A nanobody against a Beijerinckiaceae polyhydroxyalkanoic acid synthase

The starting design was a nanobody (VHH) whose three CDR loops lay against a largely helical, hydrophobic face of a polyhydroxyalkanoic acid synthase from Beijerinckiaceae, possibly a single domain of it. All the structures and outcomes here were computed, and no affinity was measured.

Target sequence: MSRSITMSFPHELGIAEAKRRIGERFDLLKREYVDKVGKADIAWVGDTAHLDVSALGQRATAEIEVKAADIRVEVHLPWLLAAMASKVEGLLKSNAQDTLRIGTTKKV

Starting nanobody: QVQLVESGGGLVQTGDSLRLSCAASGRTESIYAMGWFRQAPGKERELVAAIYWSDDDAYYADFAKGRFTISRDNAKNMLYLRMSSLKPEDTAVYYCAAIFLSIDPRVLSFITYWGQGTQVTVSS

Numbering is sequential along each chain, with no antibody scheme. CDR2 surrounded the target's Trp79, and Tyr32 of CDR1 met its Leu80 and Met84. CDR3 stretched across the target's Leu56, Leu80, Leu81, Met84, Leu91 and Tyr33, with the binder's Arg106 forming a salt bridge to target Glu32. Framework residues Phe37 and Leu47 rested against the target's Leu56 and Gly57. Each mutant was made from the best design so far and compared with it.

1. Tyr32Phe + Asp57Asn + Ala58Ile + Phe110Pro touched all three loops. Tyr32 had hydrogen-bonded to the backbone of target Leu80, Asp57 had bonded to target Trp79, Ala58 had grazed that tryptophan, and Phe110 had covered the target's Leu56, Leu80 and Leu81. Predicted binding dropped sharply. The mutant could not be placed reliably, so the loss of a hydroxyl, a charge or an aromatic ring could each have contributed.

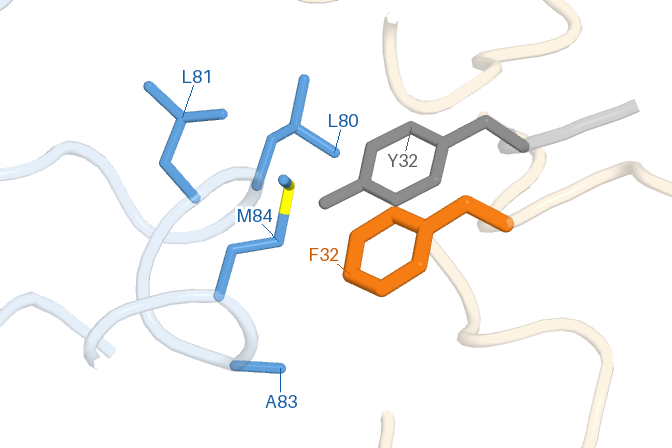
Tyr32Phe beside target Leu80 and Met84, with the old side chain gray, the new one orange and target residues blue. The close-ups each come from a single predicted structure, whose polar contacts are dashed; the description keeps to bonds found in a majority of the models.

2. Ile51Val + Tyr52Phe altered CDR2. Ile51 had only brushed target Trp79, whereas Tyr52 had lain against the target's Trp79, Leu80 and Ala83 and hydrogen-bonded to their backbone. The pair was expected to weaken binding greatly, and no trustworthy complex emerged. Phenylalanine keeps the ring but lacks the hydroxyl, making those backbone bonds the likelier loss.

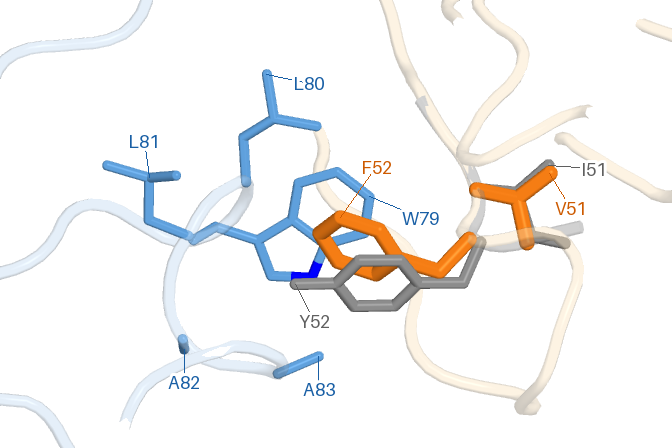
Tyr52Phe and Ile51Val, laid onto the earlier design's pose, near target Trp79 to Ala83.

3. Tyr52Ile + Tyr59Glu replaced two tyrosines that flanked target Trp79. The prediction classed this as strongly affinity-reducing, with an uncertain binding mode. A branched aliphatic group and a carboxylate probably made poor surroundings for the indole.

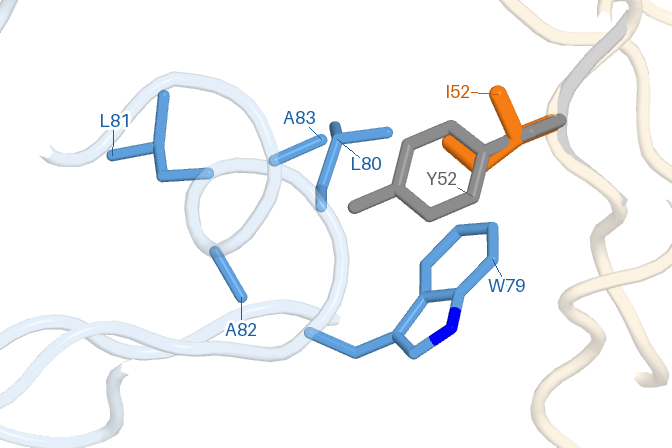
Tyr52Ile, laid onto the earlier design's pose, near target Trp79 to Ala83.

4. Tyr52Phe + Asp57Ser changed the residues bonded to target Trp79 and the backbone following it. Modelled binding fell steeply, leaving no dependable structure. With the hydroxyl gone and serine shorter than aspartate, CDR2 may have lost its polar anchoring.

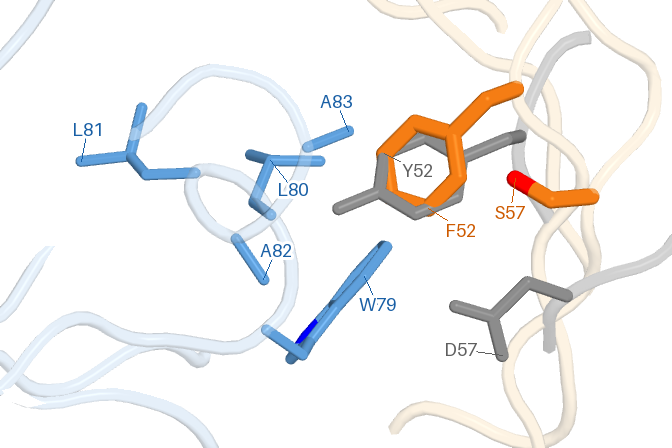
Tyr52Phe and Asp57Ser near target Trp79, Leu80 and Ala83.

5. Ala50Met + Ile99Gln + Leu101Val + Phe110Trp reworked hydrophobic contacts: Ala50 with target Trp79, Ile99 with target Leu56, Leu101 with target Met84, and Phe110 with the target's leucine cluster. Much weaker binding was expected, and the placement was unresolved. Crowding at 50 or 110, or an amide against leucine, were plausible causes.

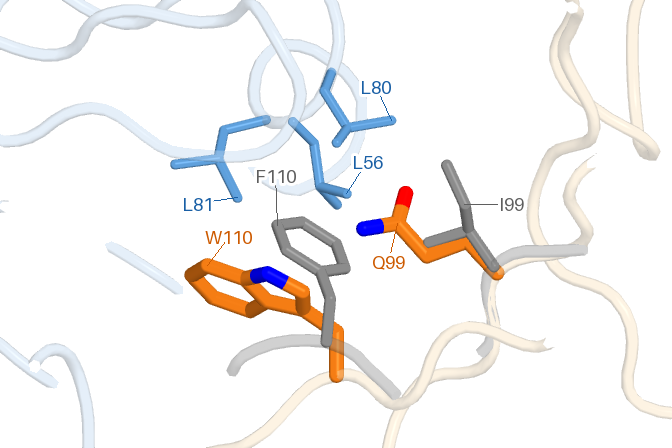
Phe110Trp and Ile99Gln, laid onto the earlier design's pose, near target Leu56, Leu80 and Leu81.

6. Tyr32Ile + Ile51Tyr removed the ring lying on the target's Leu80 and Met84 and added one at the fringe of its Trp79. The computed verdict was a large loss of affinity, without a credible complex. Isoleucine cannot supply a side-chain hydrogen bond, and the new tyrosine may have disturbed CDR2.

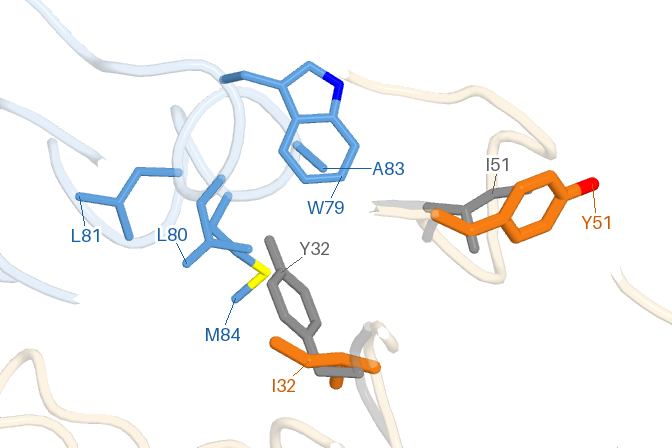
Tyr32Ile and Ile51Tyr, laid onto the earlier design's pose, near target Trp79, Leu80 and Met84.

7. Ile51Leu + Tyr52Leu put leucines at the marginal and the close contact with target Trp79. Binding was predicted to drop heavily, and the orientation was uncertain. Hydrophobic bulk alone apparently did not replace Tyr52, though the two mutations were not separated.

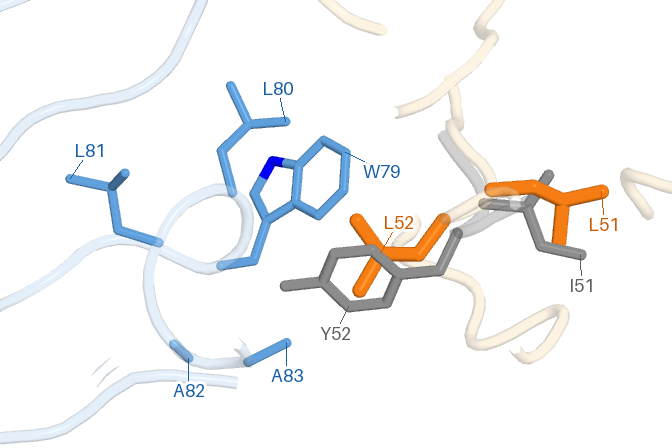
Tyr52Leu and Ile51Leu near target Trp79 to Ala83.

8. Ala50Glu + Tyr52Trp + Pro105Glu + Phe110Leu changed two neighbors of target Trp79, the proline whose backbone bonded to target Ser94, and the ring over the target's leucines. These were expected to weaken binding severely. No reliable model resulted, but a charge pressed against the indole was one likely liability.

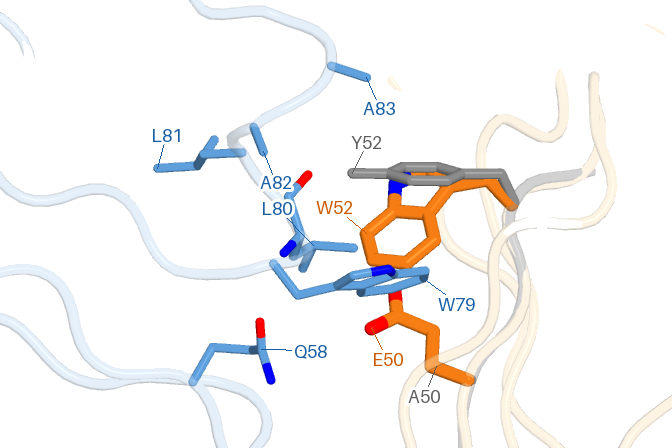
Tyr52Trp and Ala50Glu, laid onto the earlier design's pose, near target Gln58 and Trp79 to Ala83.

9. Tyr52Phe + Ile99Val + Ile103Pro + Phe110Leu combined removal of the Tyr52 hydroxyl with smaller residues facing the target's leucines and a proline where Ile103 had skimmed target Lys87. The set was predicted to be strongly affinity-reducing, with no settled placement. It shared Tyr52Phe with mutants 2 and 4, adding suspicion without proof.

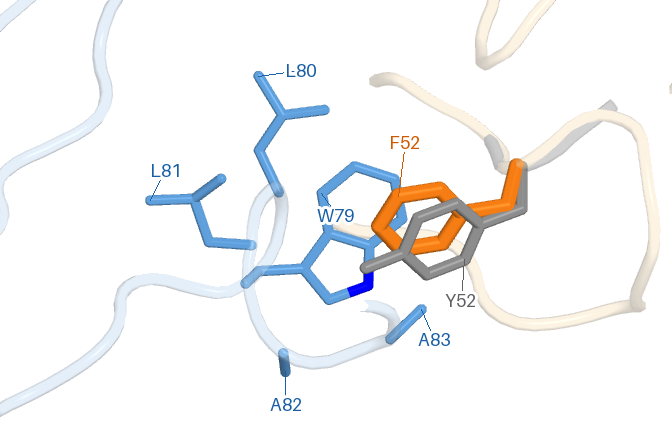
Tyr52Phe, laid onto the earlier design's pose, near target Trp79 to Ala83.

10. Tyr52Ala + Phe110Pro removed the rings lying against the target's Trp79 and its leucine cluster. Computed binding fell a long way, and the complex was poorly defined. Presumably too little side chain remained to cover either patch.

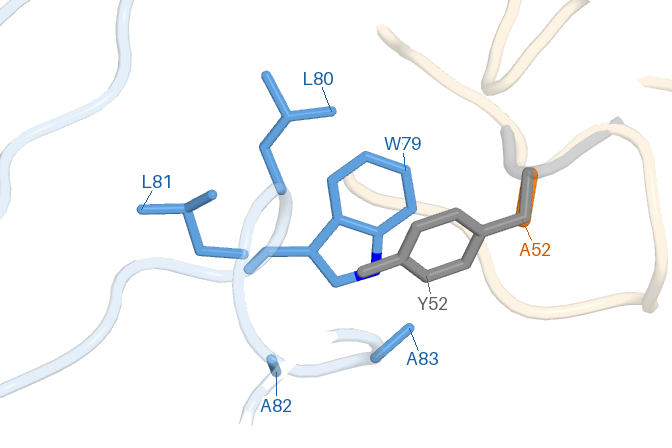
Tyr52Ala, laid onto the earlier design's pose, near target Trp79 to Ala83.

11. Ala50Thr + Tyr52Lys + Val107Ile + Leu108Phe altered two contacts with target Trp79 and enlarged Val107, against target Tyr33, and Leu108, against the target's Lys87 and Leu91. Far weaker binding was expected. Without a dependable structure, a charge at 52 and crowding along the helix were both candidate explanations.

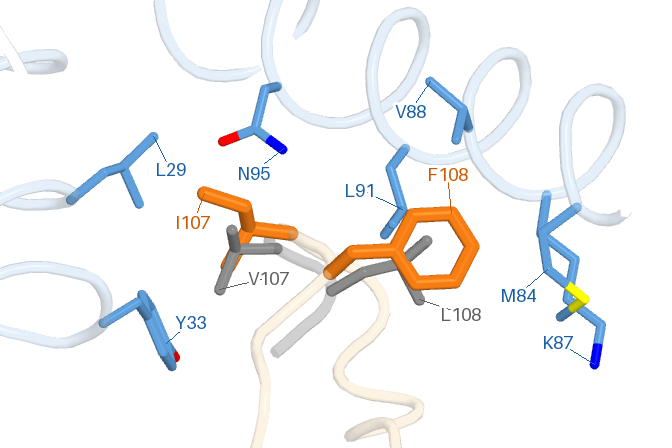
Leu108Phe and Val107Ile near target Tyr33, Lys87 and Leu91.

12. Tyr52Trp + Tyr59Arg + Asp104Glu + Phe110Thr changed both tyrosines at target Trp79, the aspartate bonded to target Tyr33, and the ring over the target's leucines. The prediction was a major reduction in affinity, with no convincing arrangement. Tryptophan probably could not reproduce the geometry of Tyr52, and threonine would cover little of the leucines.

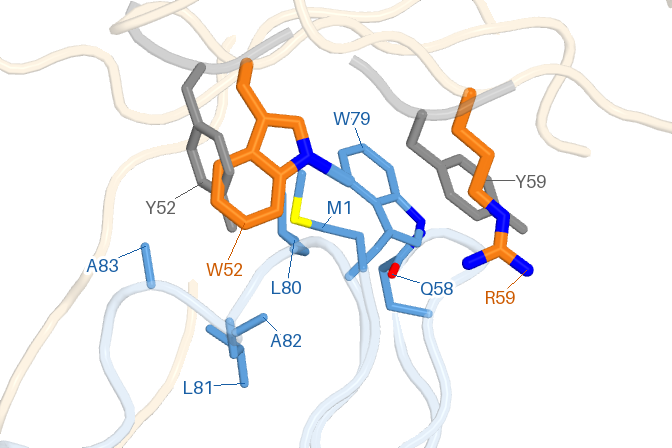
Tyr52Trp and Tyr59Arg near target Gln58 and Trp79 to Ala83.

13. Tyr52His + Leu101Gly replaced the backbone-bonding tyrosine and the leucine against target Met84. Predicted binding dropped. His52 kept contact with target Trp79 but made no backbone bonds, and Gly101 had no persistent partner. The binder's Ile99 and Phe110 also left target Leu56, and Asp104 lost its bond to target Tyr33, suggesting a wider loosening.

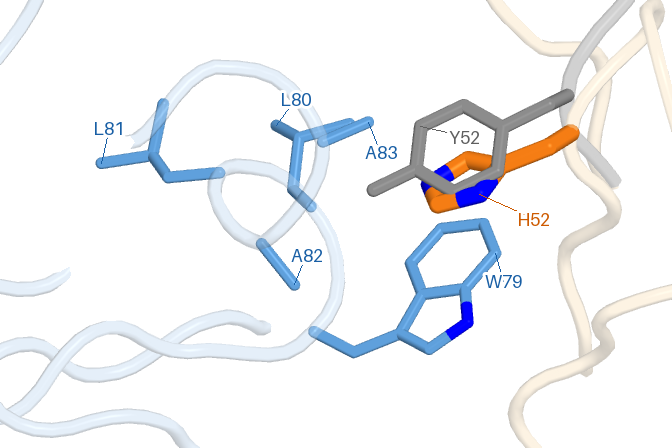
Tyr52His near target Trp79, Leu80 and Ala83.

14. Leu101Gly + Phe110Asn changed the CDR3 residues covering the target's Met84, Leu56, Leu80 and Leu81. This was expected to weaken binding greatly, and it could not be positioned with confidence. Tyr52 was intact, so CDR2 apparently could not compensate for a stripped hydrophobic surface.

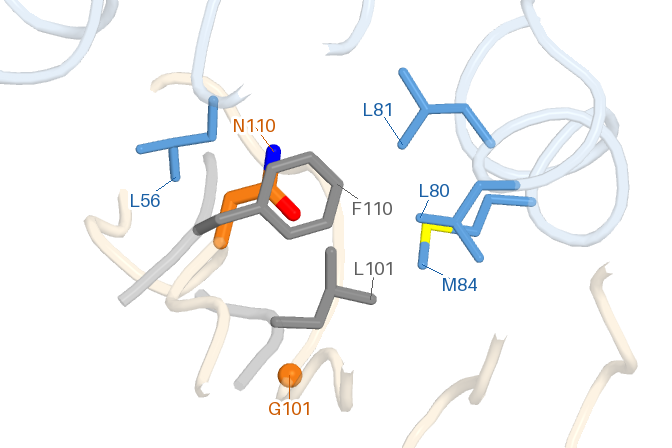
Phe110Asn and Leu101Gly near target Leu56, Leu80, Leu81 and Met84.

15. Ile103Val + Pro105Ser changed the isoleucine that skimmed target Lys87 and the proline whose backbone bonded to target Ser94. The pair was predicted to enhance affinity and became the best design so far. Val103 now sat against Lys87, while Ser105 only grazed the target's Leu91 and Ser94. Releasing the proline's constraint may have let the loop settle, but neither mutation was tested alone.

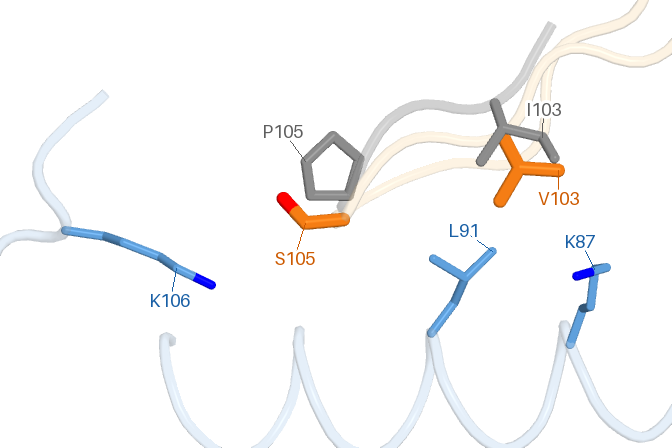
Pro105Ser and Ile103Val near target Lys87 and Leu91.

16. Ile51Arg + Asp57Phe + Ile99Tyr + Val107Ala was built on mutant 15. Ile51 had brushed target Trp79, Asp57 had bonded to it, Ile99 had met target Leu56, and Val107 target Tyr33. Modelled binding dropped sharply. Arg51, Tyr99 and Ala107 kept the same partners, but Phe57 exchanged the hydrogen bond for nonpolar contact with the target's Met1 and Trp79, and Tyr52 lost its bond to target Leu80. The damage may therefore have centered on CDR2.

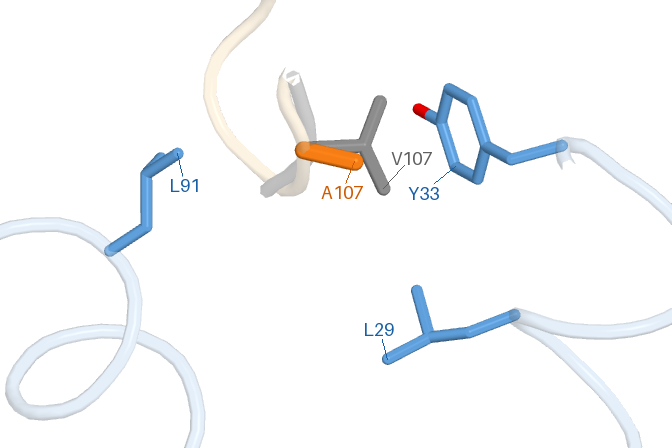
Val107Ala near target Leu29, Tyr33 and Leu91.

17. Tyr52Ile + Val107Ile replaced the tyrosine, here bonded to the backbone of the target's Trp79 and Leu80, and the valine against target Tyr33. Weaker binding was expected. Ile107 kept its contact, whereas Ile52 touched only Trp79, again pointing to the missing backbone bonds.

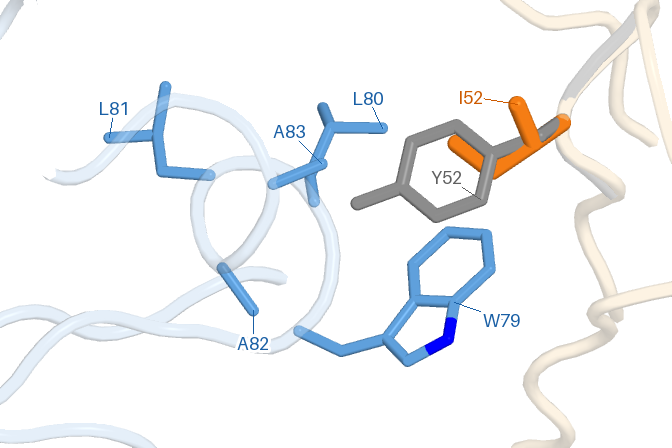
Tyr52Ile near target Trp79 to Ala83.

18. Ala58Phe + Phe110Tyr enlarged a residue at the edge of target Trp79 and added a hydroxyl to the ring over the target's leucines. The prediction marked it as affinity-reducing. Both positions kept their partners, and the binder's Arg106 even gained target Asp98, so the contacts did not explain the loss. Burying a hydroxyl among leucines was one possible cost.

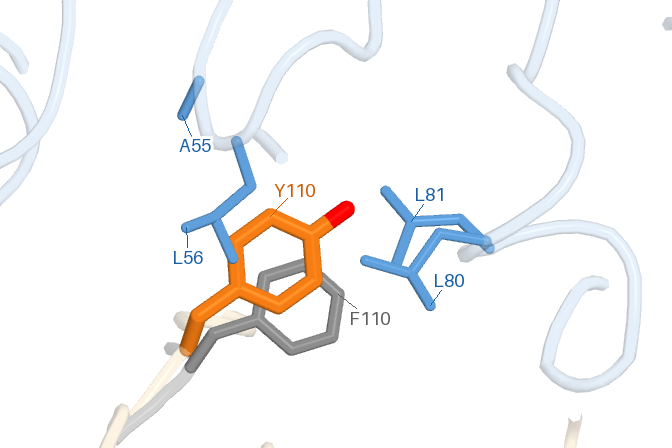
Phe110Tyr near target Leu56, Leu80 and Leu81.

19. Asp55Ser + Leu101Val + Asp104Thr + Val107Thr removed two negative charges. Asp55 had no regular partner, Leu101 met target Met84, Asp104 by now only grazed the target's Tyr33 and Leu91, and Val107 lay against that tyrosine. Predicted binding rose, and the mutant was kept. Ser55 stayed clear, Thr104 brushed Leu91, and Val101 and Thr107 retained their contacts. The binder's Ile99 gained target Leu80, and Arg106 gained the target's Ser94 and Asp98. CDR3 may have seated more closely, although no single mutation could be credited.

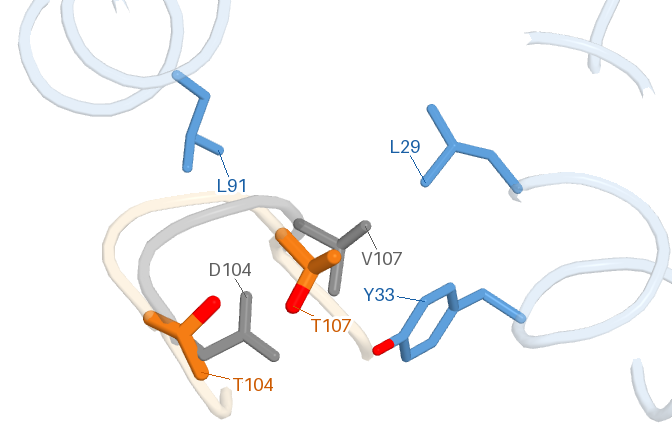
Val107Thr and Asp104Thr near target Leu29, Tyr33 and Leu91.

The best design overall was mutant 19, carrying Asp55Ser + Leu101Val + Ile103Val + Asp104Thr + Pro105Ser + Val107Thr. It was predicted to bind far better than the start, with a confidently modelled interface. Its Ser105 bonded through the backbone to target Ser94, and its Arg106 formed a salt bridge with target Asp98, while lying near the like charge of target Arg25.

Final nanobody: QVQLVESGGGLVQTGDSLRLSCAASGRTESIYAMGWFRQAPGKERELVAAIYWSSDDAYYADFAKGRFTISRDNAKNMLYLRMSSLKPEDTAVYYCAAIFVSVTSRTLSFITYWGQGTQVTVSS

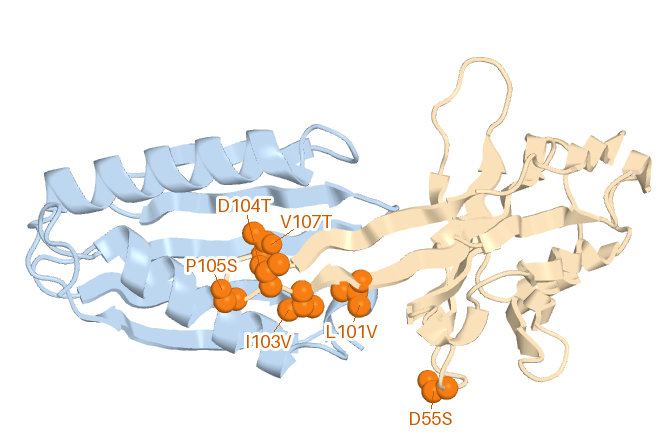
The final complex, with the target pale blue, the binder pale orange and the side chains that differ from the start as orange spheres.

For this target, the predictions favored a close fit around Trp79 and hydrophobic cover for its leucines. On the binder, that meant tyrosine at 52, whose ring and hydroxyl suited both the indole and the adjacent backbone, supported by a small Ala50, a hydrogen-bonding Asp57 and an aromatic Tyr59. Tyr32 served the target's Leu80 and Met84. Phe110 and Ile99 covered the target's leucine cluster, and Leu108 lay against its Leu81, Met84 and Leu91. Every mutant that changed position 52 or 110 fared worse, although always alongside other mutations.

The room for improvement lay mainly in the middle of CDR3, where the predictions favored compact side chains: valines at 101 and 103, and small, uncharged polar residues at 104, 105 and 107, around a retained Arg106. They argued against losing the hydrogen bonds at target Trp79, adding charge or bulk beside it, placing polar groups over the target's leucines, and leaving target Met84 facing a glycine.